Client: My target is the calponin-homology domain of fimbrin from Schizosaccharomyces pombe.

Target sequence: TLSDSDMVAWANSMAAKGGKGSQIRSFRDPSISTGVFVLDVLHGIKSEYVDYNLVTDGSTEELAIQNARLAISIARKLGAVIFILPEDIVAVRPRLVLHFIGSLMAV

Starting nanobody: QLQLVESGGGLVQAGGSLRLSCTASGSAEIMGWFRQGPGKEREFVAVIDVIDGGTYYVDSVKGRFTISRDNAKNTLYLQMNSLKSEDTAVYYCAAQAASNIVRAYWGKGTRVTVSS

Here is the predicted structure of the unmutated complex.
Amino acid sequence: TLSDSDMVAWANSMAAKGGKGSQIRSFRDPSISTGVFVLDVLHGIKSEYVDYNLVTDGSTEELAIQNARLAISIARKLGAVIFILPEDIVAVRPRLVLHFIGSLMAV
Amino acid sequence: QLQLVESGGGLVQAGGSLRLSCTASGSAEIMGWFRQGPGKEREFVAVIDVIDGGTYYVDSVKGRFTISRDNAKNTLYLQMNSLKSEDTAVYYCAAQAASNIVRAYWGKGTRVTVSS
Repeated sequence: TLSDSDMVAWANSMAAKGGKGSQIRSFRDPSISTGVFVLDVLHGIKSEYVDYNLVTDGSTEELAIQNARLAISIARKLGAVIFILPEDIVAVRPRLVLHFIGSLMAV
Repeated sequence: QLQLVESGGGLVQAGGSLRLSCTASGSAEIMGWFRQGPGKEREFVAVIDVIDGGTYYVDSVKGRFTISRDNAKNTLYLQMNSLKSEDTAVYYCAAQAASNIVRAYWGKGTRVTVSS
């Protein structure tokens, strides 16, 4: 089994891989709310699936939900099993976010 | 190896109710129900965090479906009320086991048909 810190490190390494700067300290990190970090992780996994013209800055709830919906759509195309809703990403529900990252690691 | 066995599907009239069950062969941290309607992709329906009991639903089923779990029997339920024709789908149980954080397990599904 993997620790939470191992999973955070993996997610941060994926987000950094494509030259994006997003980093989180834990799955409780409020910056997850914008949806940008999870898109940066997805970009690190498969860069051609993330069209940054569709990514918002997540500065409002509506814009953040758009990012979260996009992230889940991309994750499904990668074959990940998705246990999380867009609003759960925006609300930063730590256990659901952890399981979402775990599902991406399994791809 | 976590095995999931669904039951309880069937034919039901619109407005009716049906209760689905999913028995797990072992521990899970998160369990949920997904469905795949004719010609559609598999979609999230409801999930329960086994550790804290929190439940989460897709908007289209809120107020009509209730996810629950019997911890002693290691069994997940989906109570479906006020069924609509758009609820017609194969319903799948899914789980992430406590011993394999990154691995998800699926049941084979149980068919629900809602006739008008």

Consultant: All the structures and outcomes here are computed, and none has been confirmed by experiment.

Client: Numbering sequentially along each chain, would changing the binder's glutamine 96 to leucine help or hurt the interaction?

Consultant: Neither, really, in the prediction. Gln96 rests against the target's Phe83 and His99 and hydrogen bonds to His99 and Ser103. Leucine keeps the packing but cannot form those bonds, and the binder's Phe34 loses contact with target Ile82. Burying a greasier side chain may offset the losses. The starting design remains our baseline.

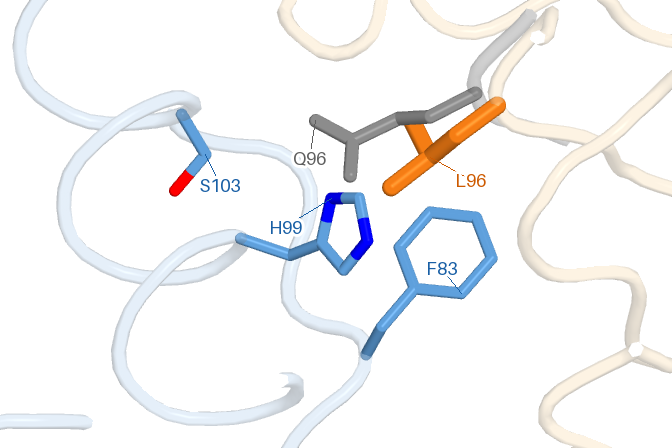
Glutamine 96 to leucine, with the old side chain gray, the new one orange, and target Phe83, His99 and Ser103 blue. The close-ups each come from a single predicted structure, whose polar contacts are dashed; the discussion ignores those that don't recur across predictions.

Client: How would glutamate 29 to tyrosine, glycine 32 to tryptophan and serine 99 to leucine together change the interaction?

Consultant: They are predicted to weaken it. Glu29 forms a salt bridge with target Arg95 and a hydrogen bond with His99, while Gly32 and Ser99 only graze target Phe83 and Thr1, respectively. This candidate cannot be placed reliably, so its contacts are unknown. Tryptophan might crowd Phe83, but any of the three changes could be responsible.

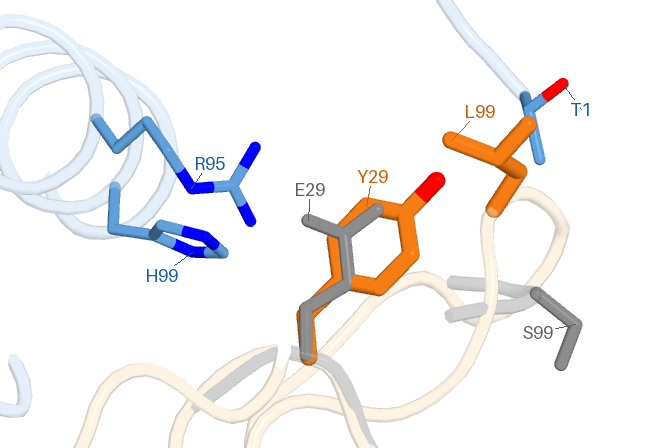
Glutamate 29 to tyrosine and serine 99 to leucine, overlaid on the baseline pose near target Thr1, Arg95 and His99.

Client: Tell me whether the aspartate 49 to tryptophan candidate gains or loses affinity.

Consultant: It loses predicted affinity. Asp49 pairs its negative charge with the target's Arg95. Tryptophan puts a large neutral ring there, and no dependable binding arrangement emerges, which suggests that the salt bridge helps position the binder.

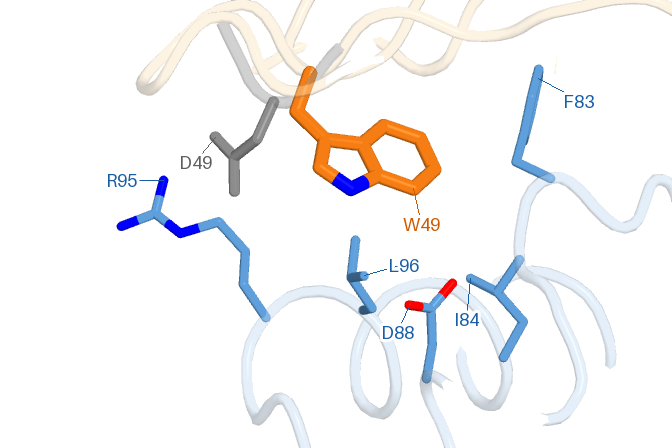
Aspartate 49 to tryptophan among target Phe83, Ile84, Asp88, Arg95 and Leu96.

Client: For tighter binding, is a candidate with isoleucine 51 to aspartate, glutamine 96 to tyrosine and valine 102 to phenylalanine worth synthesizing?

Consultant: No, it is expected to bind worse. In the baseline, Ile51 leans on target Arg95, Gln96 sits against target Phe83 and His99, and Val102 meets target Gly102 and Met105. Two new aromatic rings may be too bulky here, though the candidate's placement is uncertain and the changes cannot be judged separately.

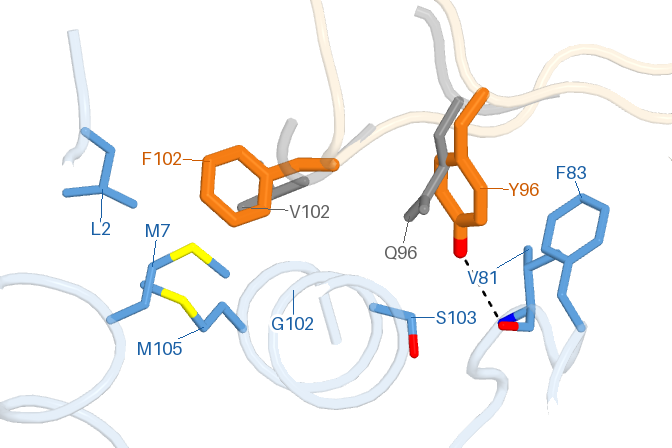
Valine 102 to phenylalanine and glutamine 96 to tyrosine near target Phe83, Gly102, Ser103 and Met105.

Client: Are glutamate 29 to glutamine, glutamine 96 to leucine and asparagine 100 to proline expected to increase affinity?

Consultant: Yes, an increase is expected, and all three enter the baseline. Position 29 gives up its bonds to target Arg95 and His99 and merely brushes Thr1. The binder's Asp49 now touches and hydrogen bonds to His99, while its Ile51 leaves Arg95. Leu96 lies against target Phe83 and Ser103.

Asn100 only skimmed target Thr1, and Pro100 has no consistent partner, though it may stiffen the loop. Since leucine alone made no difference, the gain seems to need at least one of the other changes.

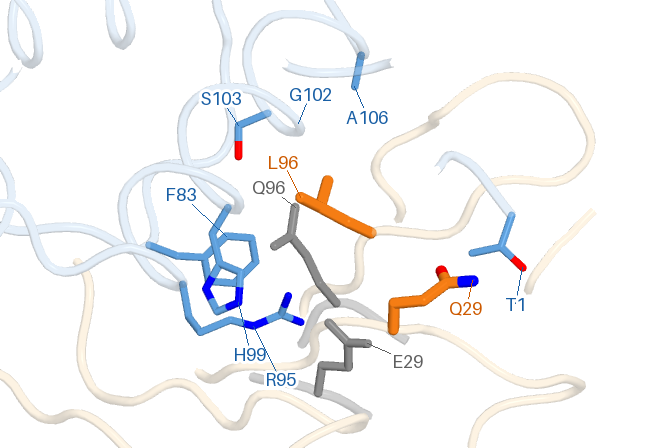
Glutamine 96 to leucine and glutamate 29 to glutamine with target Thr1, Phe83, Arg95, His99 and Ser103.

Client: Tighter or looser binding after glycine 32 to tyrosine?

Consultant: Much looser than the new baseline, by prediction. Gly32 lies just within reach of target Phe83, and with tyrosine the complex is no longer well defined. Having no side chain, glycine probably leaves room that the target's ring needs.

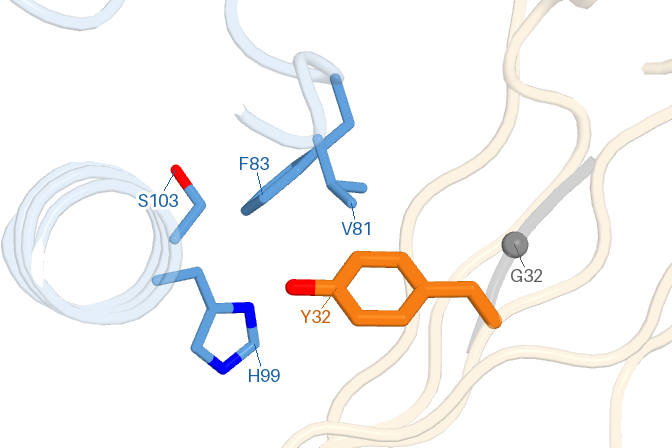
Glycine 32 to tyrosine beside target Val81, Phe83, His99 and Ser103.

Client: Would valine 47 to glutamine help or hurt?

Consultant: It is predicted to hurt badly. Val47 is part of the hydrophobic surface that receives target Phe83. Glutamine's contacts cannot be read with confidence, but a longer, polar side chain would plausibly be costly to bury against that ring.

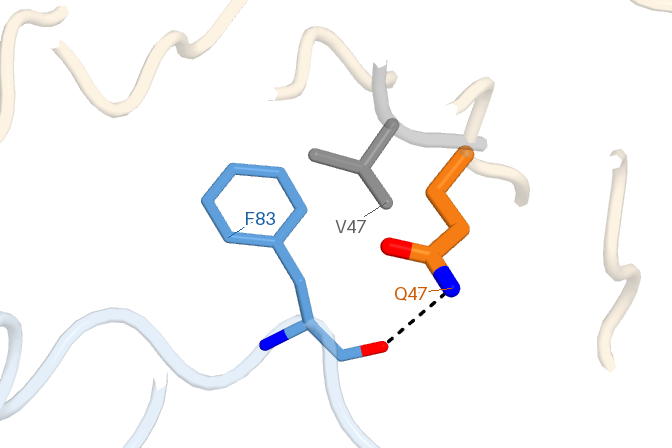
Valine 47 to glutamine next to target Phe83.

Client: How would aspartate 49 to glycine change the interaction?

Consultant: It would greatly weaken the modelled interaction. Asp49 now holds both Arg95 and His99 of the target. Glycine removes the carboxylate that bonds to them, and the binder finds no settled position. With both a very large and a very small replacement faring worse, the lost polar bonds are the likeliest cause.

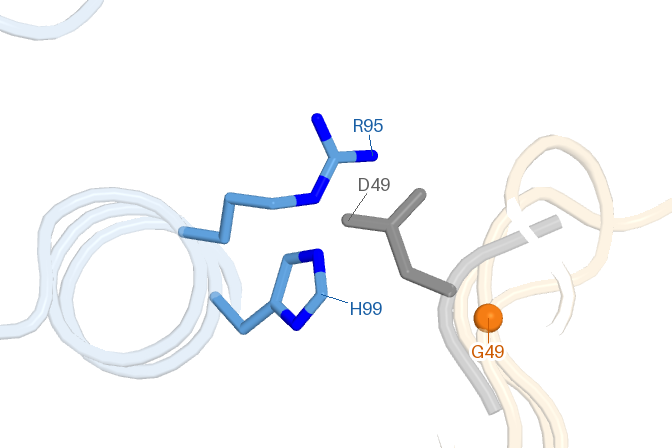
Aspartate 49 to glycine facing target Arg95 and His99.

Client: Tell me whether leucine 96 to phenylalanine gains or loses affinity.

Consultant: It loses a great deal of computed affinity. Leu96 fits against target Phe83 and Ser103, whereas phenylalanine yields no trustworthy structure. Both glutamine and leucine are accommodated here, so I suspect the broad, rigid ring is the wrong shape despite being hydrophobic.

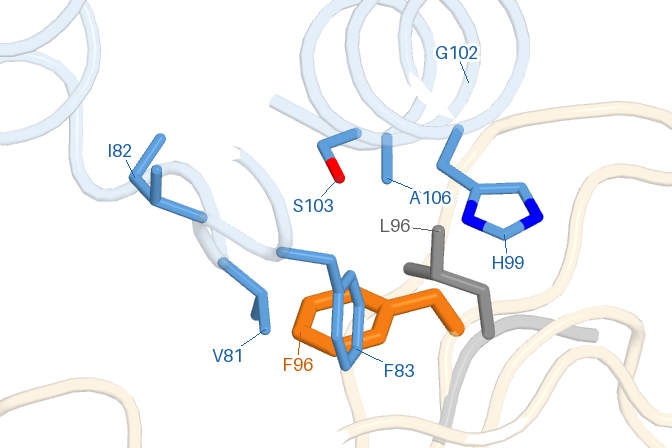
Leucine 96 to phenylalanine, overlaid on the baseline pose near target Phe83, His99, Gly102 and Ser103.

Client: Is a candidate with valine 47 to threonine, valine 102 to threonine and arginine 103 to proline worth making?

Consultant: No, its predicted binding is far worse, with no clear docking geometry. Val47 presses on target Phe83, Val102 lightly meets target Leu2, Gly102, Met105 and Ala106, and Arg103 just reaches that alanine. The threonines bring hydroxyls to nonpolar surfaces and proline restricts the backbone, but their shares of the loss are unknown.

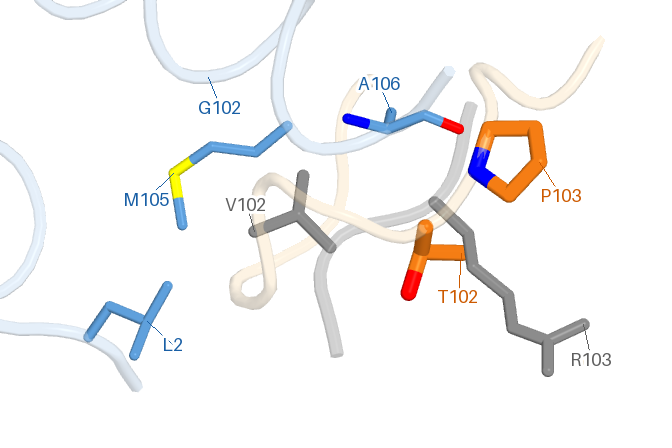
Valine 102 to threonine and arginine 103 to proline, overlaid on the baseline pose by target Leu2, Gly102, Met105 and Ala106.

Client: Should I expect higher affinity from valine 50 to leucine, leucine 96 to arginine and alanine 104 to proline?

Consultant: No, a large decrease is expected. Val50 has no regular target contact, but Leu96 adjoins target Phe83 and Ala104 rests on target Val81. Arginine could bury a charge and proline could distort the loop. Without a reliable structure, both remain guesses.

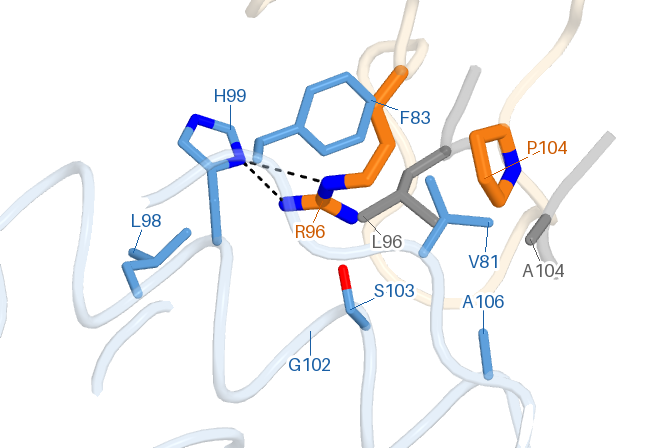
Leucine 96 to arginine and alanine 104 to proline near target Val81, Phe83, His99 and Ser103.

Client: Tighter or looser after isoleucine 30 to tryptophan, aspartate 49 to threonine and tyrosine 56 to valine?

Consultant: Far looser, the prediction says, and the new contacts are unresolved. Ile30 nestles against target Phe83 and His99, Asp49 bonds to target Arg95 and His99, and Tyr56 covers target Leu96. The result fits the earlier losses at position 49, although the other two changes may contribute.

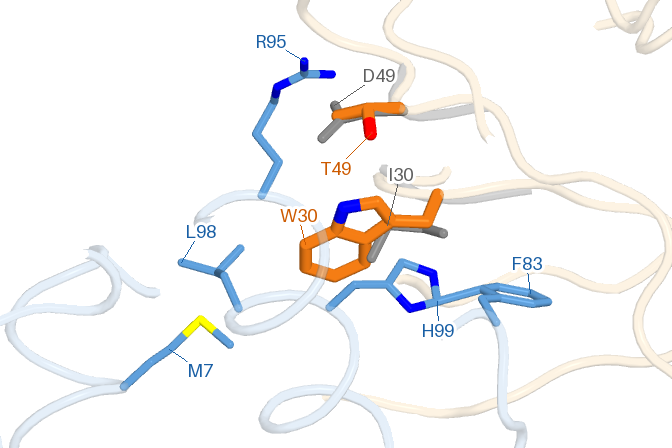
Isoleucine 30 to tryptophan and aspartate 49 to threonine with target Phe83, Arg95 and His99.

Client: Would alanine 98 to serine, serine 99 to glycine and arginine 103 to lysine help or hurt?

Consultant: They are predicted to help greatly, and this candidate becomes the baseline. Their own contacts explain little: position 98 still has no steady partner, Gly99 now grazes target Thr1 and Leu2, and Lys103 skims target Ala106 as arginine did.

Elsewhere, the binder's Gln29 gains packing and a hydrogen bond with target His99, and Leu96 shifts from target Ser103 to Gly102. The altered loop may let the binder seat better, but no single change can take the credit.

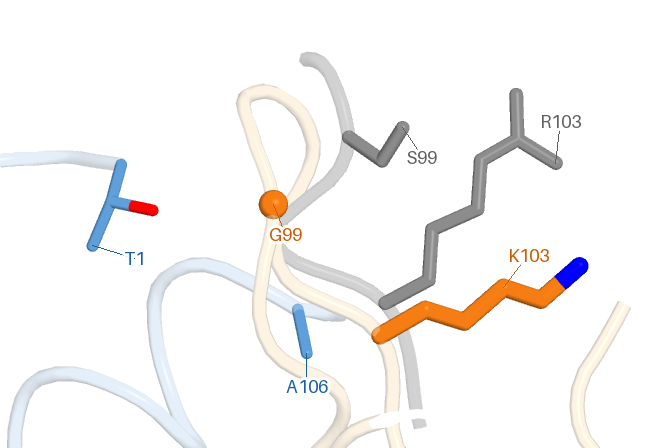
Arginine 103 to lysine and serine 99 to glycine with target Thr1 and Ala106.

Client: How would isoleucine 30 to valine, methionine 31 to leucine and glycine 32 to leucine affect the interaction?

Consultant: They would weaken it sharply in the prediction, leaving the binder's position in doubt. Ile30 contacts target Phe83 and His99, while Met31 and Gly32 lie at the fringe of Phe83. Shortening Ile30 may cost packing, and filling position 32 may crowd the ring, as suspected for tyrosine.

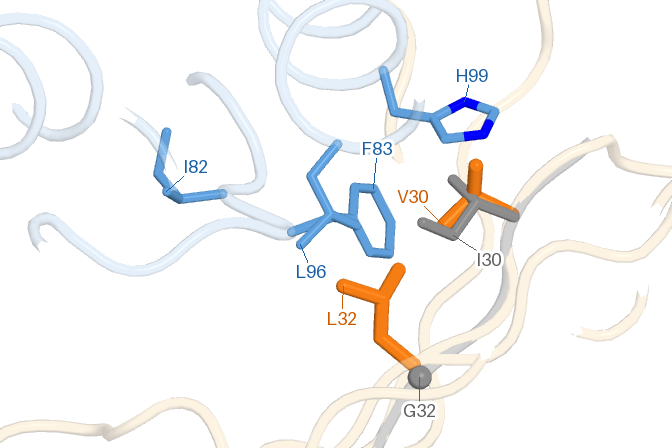
Isoleucine 30 to valine and glycine 32 to leucine, overlaid on the baseline pose near target Ile82, Phe83, Leu96 and His99.

Client: Tell me whether valine 102 to proline gains or loses affinity.

Consultant: It gains predicted affinity and joins the baseline. Valine's only firm contact is target Gly102. Proline keeps that and adds the target's Leu2 and Met105. Its compact ring seems to suit the shallow spot that glycine leaves on the target helix, and it may also steady the binder's loop.

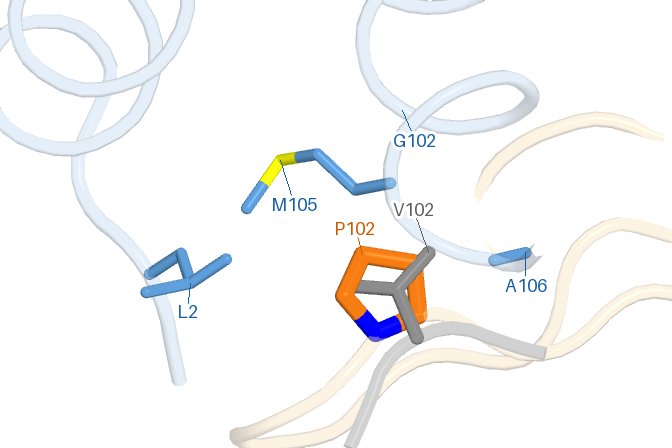
Valine 102 to proline among target Leu2, Gly102, Met105 and Ala106.

Client: Is it worth synthesizing a candidate with glutamine 29 to isoleucine, proline 102 to isoleucine and lysine 103 to arginine?

Consultant: No, it is computed to bind far worse. Ile29 still touches target His99 but loses glutamine's hydrogen bond, and the binder's Phe44 parts from target Ile84. Ile102 keeps proline's partners and adds target Met7, while position 103 stays marginal at target Ala106. The lost bond or lost rigidity may outweigh the extra packing.

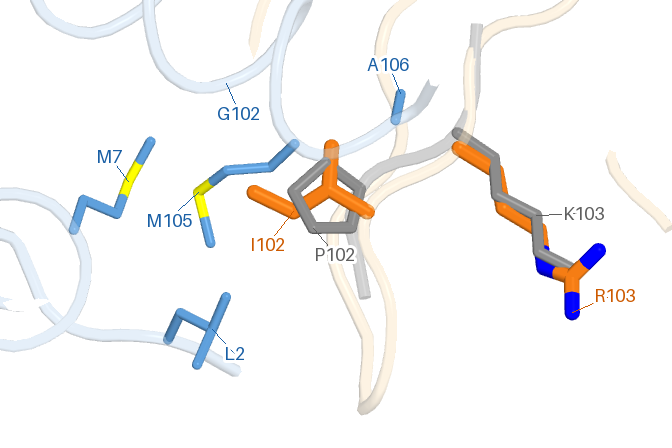
Proline 102 to isoleucine and lysine 103 to arginine near target Leu2, Met7, Gly102, Met105 and Ala106.

Client: Are aspartate 49 to glutamine, aspartate 52 to alanine and proline 100 to valine expected to raise affinity?

Consultant: No, a steep drop is expected, and no convincing complex forms in the model. Asp49 makes the salt bridge to target Arg95, Asp52 lies at that arginine's edge, and Pro100 brushes target Thr1 and Leu2. Removing two negative charges near Arg95 is a plausible cause, though a looser loop could also matter.

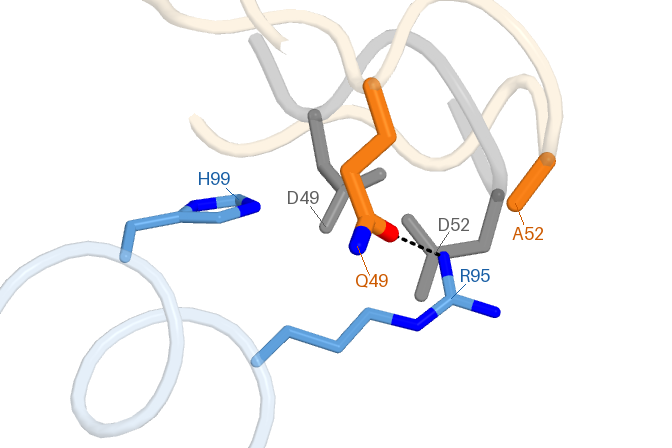
Aspartate 49 to glutamine and aspartate 52 to alanine beside target Arg95 and His99.

Client: Which design is best overall, and what does this target want?

Consultant: The best carries Gln29, Leu96, Ser98, Gly99, Pro100, Pro102 and Lys103. Its interface is modelled confidently, and its predicted binding is far better than the starting design's.

Final sequence: QLQLVESGGGLVQAGGSLRLSCTASGSAQIMGWFRQGPGKEREFVAVIDVIDGGTYYVDSVKGRFTISRDNAKNTLYLQMNSLKSEDTAVYYCAALASGPIPKAYWGKGTRVTVSS

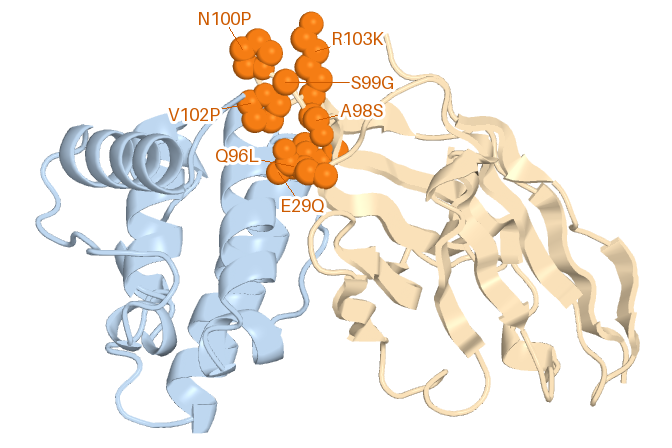
The whole final complex, with the target pale blue, the binder pale orange and the changed side chains as orange spheres.

Consultant: The predictions favor a hydrophobic cradle for target Phe83, built from the binder's Ile30, Phe34, Phe44, Val47, Ala94 and Leu96, with glycine kept at 32. Around it, Ala104 and Trp106 cover target Val81, and Tyr56 meets target Arg93 and Leu96.

They also favor aspartate at binder position 49 for target Arg95 and His99, a hydrogen-bonding side chain such as glutamine at 29 for that same histidine, and proline at 102 against target Leu2, Gly102 and Met105. Apart from Pro102, the adopted changes are supported only in groups.

They argue against replacing Asp49, adding bulk at 32, making 47 polar or putting an aromatic ring at 96.